The target was an SRPBCC family protein from Mycobacteriaceae.

Target sequence: MTELSRNRPAGPDTHHDWAPYSDLAQAAEAYLRDPAIALEALYRVMDPSAIEAFVMERTLEEKDSRESLYQEVAVTDGRTLLLWMGDDELTDDDDPEPGEPLLTSTLRSIPLSALTDRNLKVGYRIDHRGGRSLHSVELRLVTTTTDYTLAKTPSRTESFSEELLFTKSVIDGGRAQMERLIQFGRVLAAHG

Starting minibinder sequence: GLEEYIPLLEDTALKRARKLGIPVDESMIKAVEVVESDKVTATPEQLVVQVSIELEEGNKILVYFVFDRETYQIAEIYVVVEKAN

The predicted pose of the binder on its target:
């Protein structure tokens, strides 16, 4: 870290909240930097008319005086969970042109039958008059992955659990996104 | 006040670091402080809070939260990965 690398955070990144939109394409256009790439990946696998719920997240990062953006969309049709991730990558050591970031688009497809646990935790704040308001929401999903590459003998495989965590709160997404995450969790539970 | 939000700030900072592929836990959080910083732009109506996460070899993750002073709704979350000199 040096004073030579003083960067302001990313300037006004004009994006709007995704939570007001029931349509995935409208939500992605409002919120993501790369909605066309995300939608192309998602729609190749899932019929837009079958989508029952979605949630989105983005994280702006500065590393080595370079800005990058992590973008995430989780979508379900009640049978499959799709997780799209858009991630900026630069390889400083081997890249002679440091101003050309790579966007990696990753799509993960998890059948709901592969989820071994689906836990929705909702926190409420209770005011002095007994009124309640949403404070935090956490959706925890657990899936099992089999890793054949660790097997030392043909008859042996390794399995491990993976946790997927989605959270929203008054300080991270606000009421509208918290309500959408609750809805997302409800859809997953209903099709269990 | 801000104190009632500290657990959420800490949890959110850890989540954002983990989303970037960095393994962190609660013991690595060193500070939650109101700051003035060149890293984020804040209006007079906004409050900036920094969560500091100490990594190995003196490296750090600094997570900035920009809030409305009255509602504590987030206007911006910004993550800085800082290498030791």
């Amino acid at each position: 870290m040096t004073e030579l690398s003083r960067n302001r955070p990313a300037g006004p990144d004009t994006h709007h909240d995704w939570a007001p939109y029931s349509d995935l394409a409208q939500a992605a256009e409002a919120y993501l930097r790369d909605p066309a790439i995300a939608l192309e990946a998602l729609y190749r696998v899932m019929d837009p008319s079958a989508i029952e719920a979605f949630v989105m997240e983005r994280t702006l990062e500065e590393k080595d005086s370079r800005e990058s953006l992590y973008q995430e969309v989780a979508v379900t049709d009640g049978r499959t969970l799709l997780l799209w991730m858009g991630d900026d990558e630069l390889t400083d050591d081997d890249d002679p042109e440091p101003g050309e970031p790579l966007l990696t688009s990753t799509l993960r497809s998890i059948p709901l039958s592969a989820l071994t646990d689906r836990n929705l935790k909702v926190g409420y704040r209770i005011d002095h008059r007994g009124g309640r308001s949403l404070h935090s929401v956490e959706l925890r999903l657990v899936t099992t992955t089999t890793d054949y590459t660790l097997a030392k003998t043909p008859s042996r495989t390794e399995s491990f659990s993976e946790e997927l965590l989605f959270t929203k709160s008054v300080i991270d997404g606000g009421r509208a996104q918290m309500e959408r995450l609750i809805q997302f969790g409800r859809v997953l539970a209903a099709h269990g | 006040g801000l104190e009632e939000y500290i657990p959420l700030l800490e949890d959110t900072a850890l989540k954002r670091a983990r989303k970037l592929g960095i393994p962190v836990d609660e013991s690595m959080i060193k500070a939650v402080e109101v700051v003035e910083s060149d890293k984020v732009t804040a209006t007079p109506e906004q409050l900036v809070v920094q969560v500091s996460i100490e990594l190995e070899e003196g490296n750090k993750i600094l997570v900035y939260f920009v809030f409305d002073r009255e509602t504590y709704q987030i206007a911006e979350i910004y993550v800085v990965v800082e290498k030791a000199n």

All structures and effects on binding described here came from a structure prediction model, and none was measured.

## Round 1: K39R

The binder loop replacement K39R scored about level with the starting design, which remained the working design. Lysine had formed a salt bridge with target E62, whereas arginine only grazed it. The binder also shifted, and its K19 gained a salt bridge with target E57, which may have offset the loss.

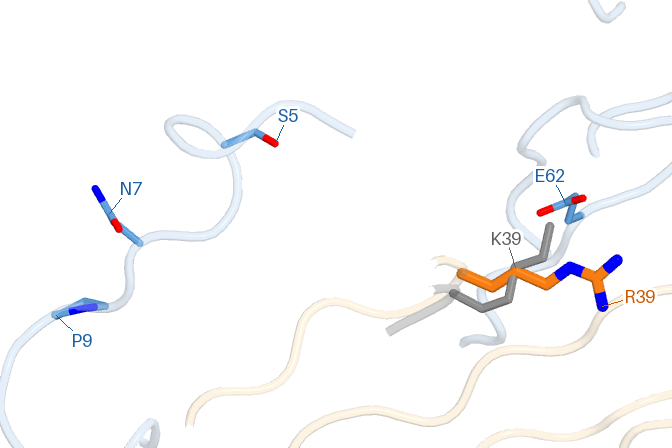
K39R near target S5, N7, P9 and E62, with the old side chain in gray, the new one in orange and target residues in blue. In every panel, a dashed line is a polar contact in that particular model; the text goes by what most predictions agree on, which may be fewer bonds.

## Round 2: R16L

R16L, in the binder's first helix, left predicted binding essentially unchanged and was not kept. Arginine had made salt bridges with target E57 and D172 and hydrogen bonds to T59 and the R58 backbone. Leucine merely rested against target T59. The polar network therefore seemed dispensable, perhaps because the cost of removing water from charged groups cancelled much of its benefit.

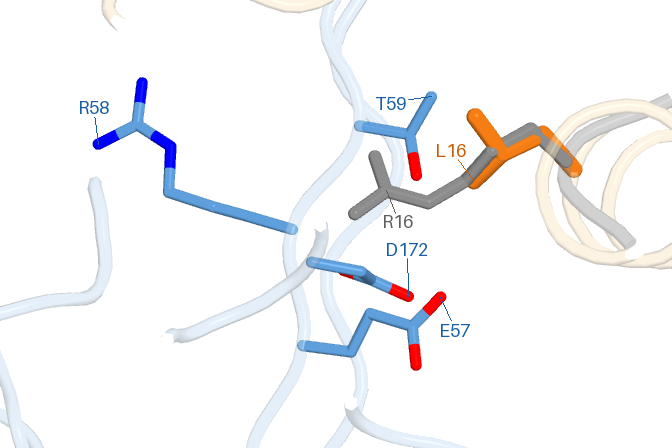
R16L beside target E57, R58, T59 and D172.

## Round 3: Y72L and N85V

Together, the binder loop replacements Y72L and N85V were computed to be neutral, and neither was carried forward. Both tyrosine and leucine at position 72 only brushed target V170 and I171, and position 85 had no lasting contact in either form. Elsewhere, binder I74 and I77 gained backbone hydrogen bonds to the target, while binder K15 lost its bonds to target T167.

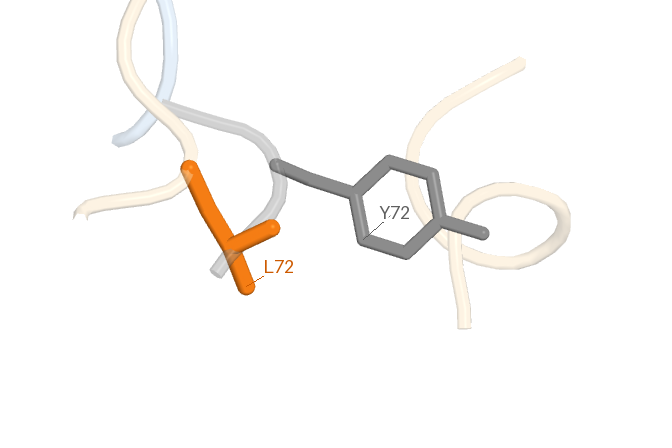
Y72L, with no target residue near enough to draw.

## Round 4: L8F and E82R

The variant carrying L8F and E82R was predicted to bind far worse than the working design and was dropped. On the binder's first helix, L8 had nestled against target H135, S169 and I171. Phenylalanine contacted S136 in place of S169, the binder moved, and its K15 lost bonds to target E57 and T167. Binder position 82, on strand 4, had no stable contact before or after. An oversized ring was thus the likelier cause, although the replacements were not separated.

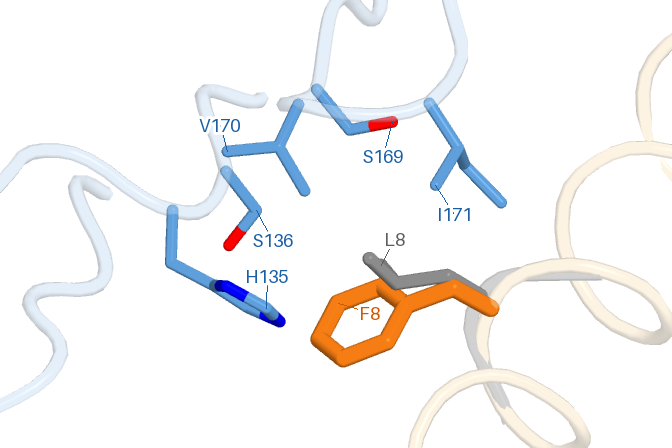
L8F among target H135, S136, S169, V170 and I171.

## Round 5: L9R and V40A

Combining L9R with V40A was computed to be unfavorable, so the working design stood. Arginine at binder helix position 9 lay against target I171, as leucine had, while loop position 40 made no persistent contact either way. Placing a charge beside a hydrophobic side chain may have been costly, but the contacts did not show which replacement was responsible.

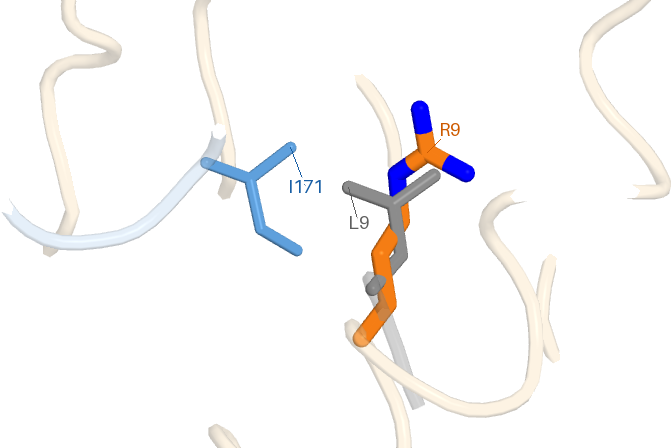
L9R next to target I171.

## Round 6: V40I

V40I scored on a par with the working design and was set aside. Neither valine nor the slightly larger isoleucine engaged the target steadily from this binder loop, so the added methyl group apparently had little to offer the interface.

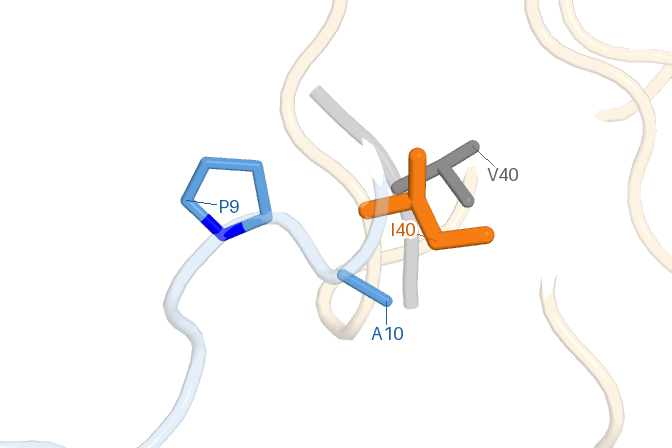
V40I with target P9 and A10.

## Round 7: L8A

L8A was predicted to weaken binding and was not adopted. Alanine on the binder helix still touched target I171 but no longer reached H135 or S169. Read alongside round 4, this suggested a site sensitive to size: leucine spanned it, alanine underfilled it, and phenylalanine possibly crowded it.

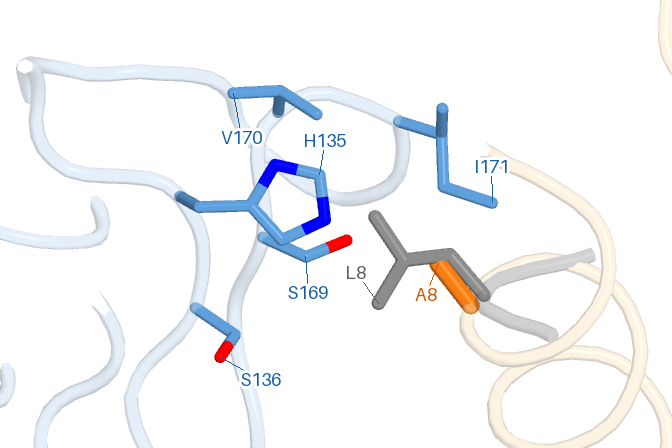
L8A among target H135, S136, S169, V170 and I171.

## Round 8: D38E

Predicted binding held steady with D38E, and the working design was retained. The aspartate in this binder loop had only marginal contact with target R6. Glutamate carried the same charge on a longer side chain and found no regular partner, consistent with a peripheral position.

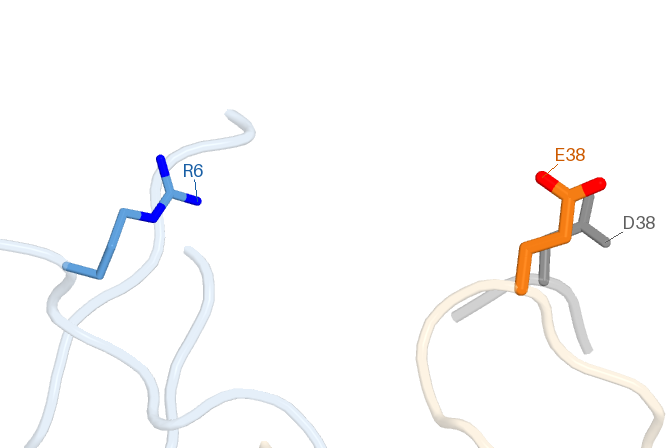
D38E near target R6.

## Round 9: L20A

With L20A, the binder scored below the working design, so leucine stayed. Both side chains contacted target E61 from the first helix, but the alanine variant sat differently on the target. Salt bridges rearranged, and those from binder E4 to target R125 and binder K15 to target E57 disappeared. Leucine's bulk may have helped to seat the helix.

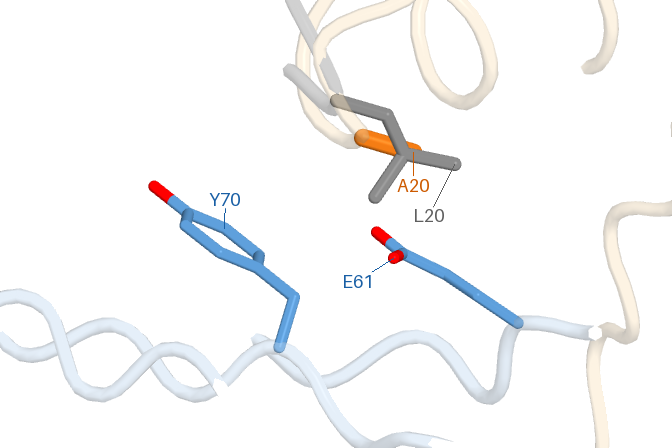
L20A beside target E61 and Y70.

## Round 10: V79H

V79H, on binder strand 4, was predicted to bind worse and was discarded. The backbone hydrogen bonds pairing this position with target L60 and E62 survived, and histidine added contacts with target T59 and E61. However, binder K15 lost its salt bridge with target D172. A compact, beta-branched valine, which favors strand geometry, may have suited this junction better despite touching less of the target.

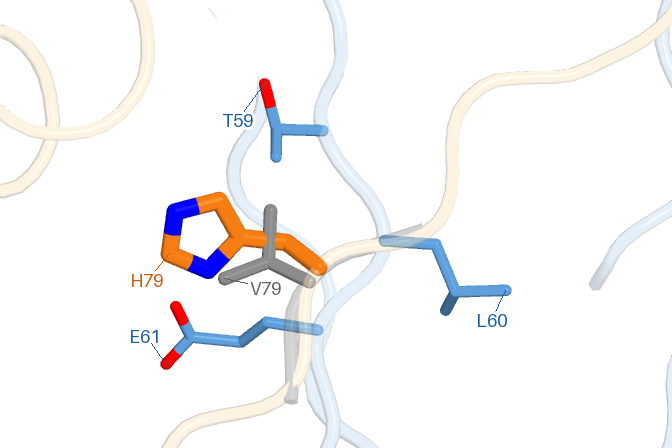
V79H alongside target T59, L60 and E61.

## Round 11: E82K

The charge reversal E82K was computed to be neutral and was not kept. Neither side chain at this binder strand position held a contact with the target. Its tolerance of a positive charge added to the suspicion that L8F had caused the decline in round 4.

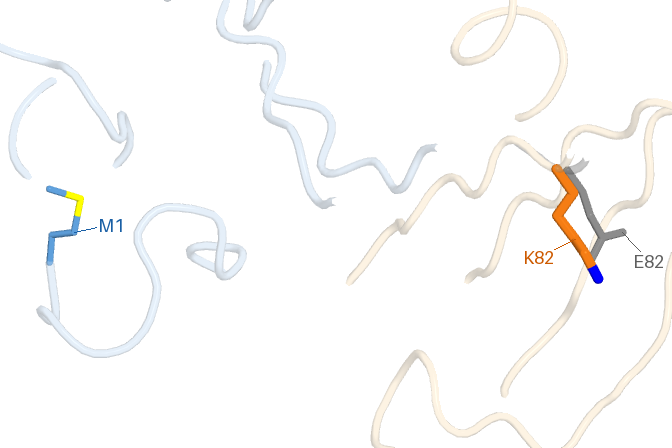
E82K with target M1.

## Round 12: Y72L

On its own, Y72L scored about the same as the working design, which stayed in place. The binder's tyrosine had skimmed target V170 and I171, and leucine skimmed only V170. As in round 3, the aromatic ring appeared to contribute little.

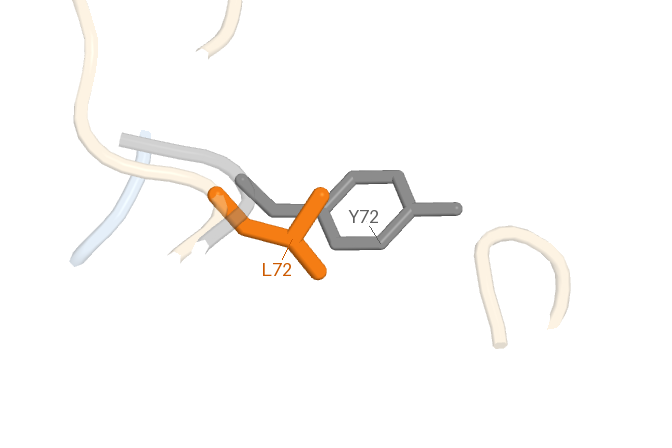
Y72L, with no target residue within drawing range.

## Round 13: K15V

K15V was predicted to strengthen binding, and this variant became the working design. From the binder helix, lysine had formed salt bridges with target E57 and D172 and hydrogen bonds with T167. Valine exchanged these for hydrophobic contact with target L165. Binder K19, one turn along, picked up a salt bridge with target E57 and a hydrogen bond to the L165 backbone. The benefit plausibly came from covering a nonpolar patch while a neighbor took over some of the polar bonding.

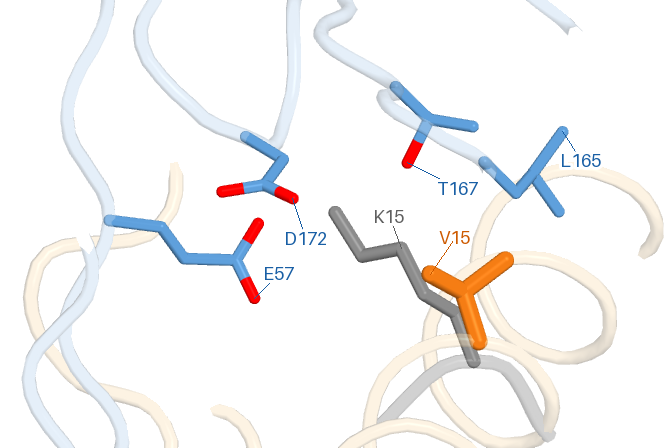
K15V among target E57, L165, T167 and D172.

## Round 14: R18N and K39Y

Adding R18N and K39Y to the new working design made no appreciable difference to predicted binding, and neither was retained. Binder helix position 18 had no consistent target partner in either form. Tyrosine at loop position 39 stayed against target E62 but gave up the salt bridge, again suggesting that this charge pair was optional.

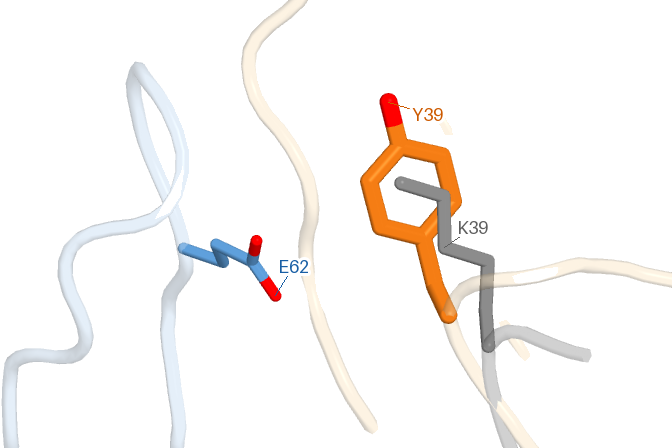
K39Y next to target E62.

## Round 15: E4Q

E4Q scored level with the working design and was not taken forward. Exchanging the acid for an amide early in the binder helix reduced a salt bridge with target R125 to a glancing contact. That bridge seemed to add little, as is common for charge pairs that compete with water.

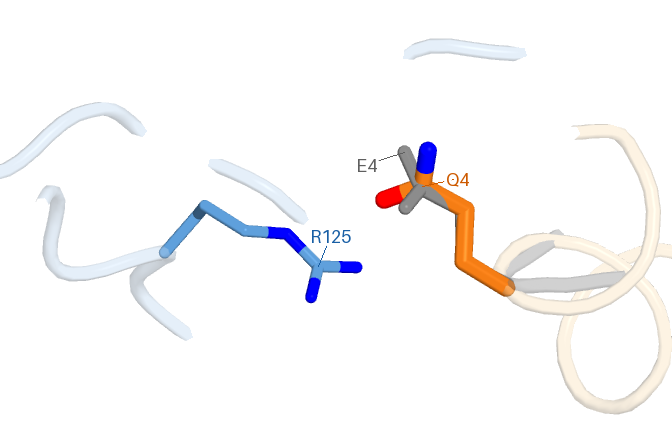
E4Q next to target R125.

## Round 16: K19F and Q73H

The pair K19F and Q73H was computed to be strongly unfavorable and was rejected. Binder K19 had bridged target E57 and E72 and donated a hydrogen bond to the L165 backbone. Phenylalanine lay against target E57 and Y70 but could make none of those bonds. Binder loop position 73 remained in faint contact with target V170. Losing a positive charge between two acids was the more plausible cause, though K19F was not tested alone.

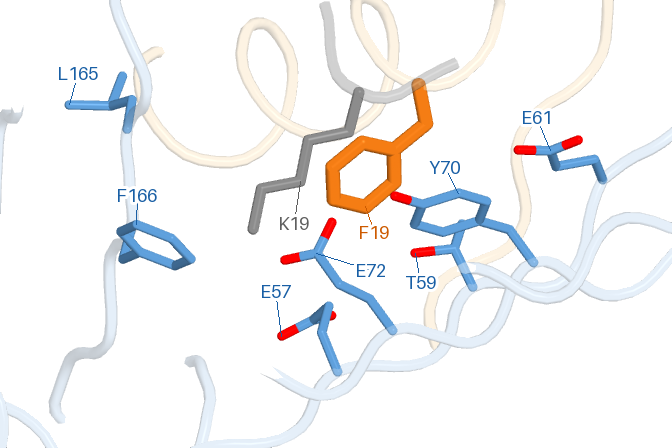
K19F with nearby target residues, including E57, Y70, E72 and L165.

## Round 17: R16E and Q73M

R16E with Q73M scored far below the working design, and both were dropped. The variant could not be placed reliably on the target, so its contacts were unknown. Previously, binder R16 had paired with target E57 and D172, while binder Q73 had hardly reached target V170. Since leucine had been tolerated at position 16, repulsion between the new glutamate and those acids was a reasonable inference, although a role for Q73M could not be excluded.

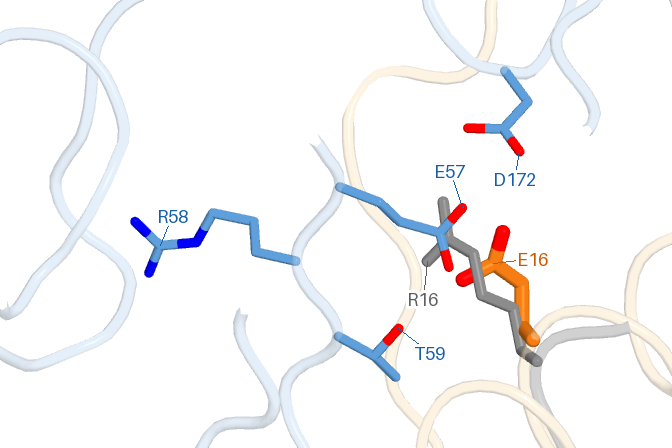
R16E superimposed on the working design's pose, with target E57, R58, T59 and D172.

## Round 18: L9G and Y78K

With L9G and Y78K, the binder was predicted to bind better, and both replacements entered the working design. On binder strand 4, tyrosine had hydrogen-bonded to target E62. Lysine formed salt bridges with both E62 and E67 while preserving contact with target L60. Binder I77 also gained a backbone hydrogen bond with L60, extending the strand pairing. On the helix, glycine lost most of leucine's contact with target I171. The charge match at position 78 looked the likelier source of the gain, but neither replacement was tried alone.

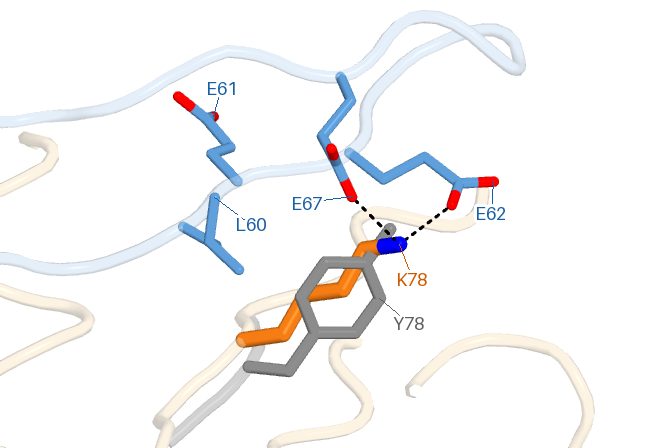
Y78K alongside target L60, E61, E62 and E67.

## The final design and what the predictions favored

The best design overall carried L9G, K15V and Y78K. It was predicted to bind far better than the start, and its interface was modelled with confidence.

Final sequence: GLEEYIPLGEDTALVRARKLGIPVDESMIKAVEVVESDKVTATPEQLVVQVSIELEEGNKILVYFVFDRETYQIAEIKVVVEKAN

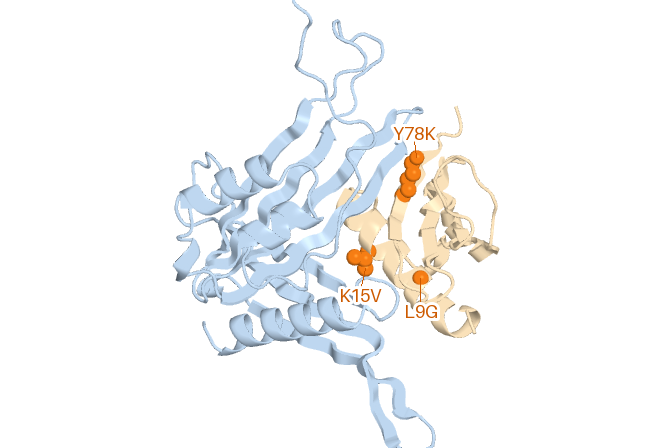
The final complex, with the target in pale blue, the binder in pale orange and side chains that differ from the start as orange spheres.

The predictions favored a binder that paired its strand 4 backbone, through I77, V79 and V81, with target L60 and E62. Valine was preferred to histidine at binder position 79. The target's acidic surface appeared to suit lysine at binder position 19, facing E57 and E72, and at 78, facing E62 and E67, although both inferences rested on paired replacements. Binder position 16 accepted arginine or leucine.

Along the helix, the predictions favored nonpolar side chains of fitting size: binder L8 against target H135, S169 and I171, binder V15 against target L165, and binder L20 against target E61 and Y70. Binder Y5, F67 and I74 also surrounded target I171 but were never varied. The salt bridges from binder positions 4 and 39 mattered little.

The clearest choices to avoid in the binder were alanine at 8 or 20 and histidine at 79. With less certainty, since each came with a second replacement, the predictions also argued against phenylalanine at 8 or 19, arginine at 9 and an acid at 16.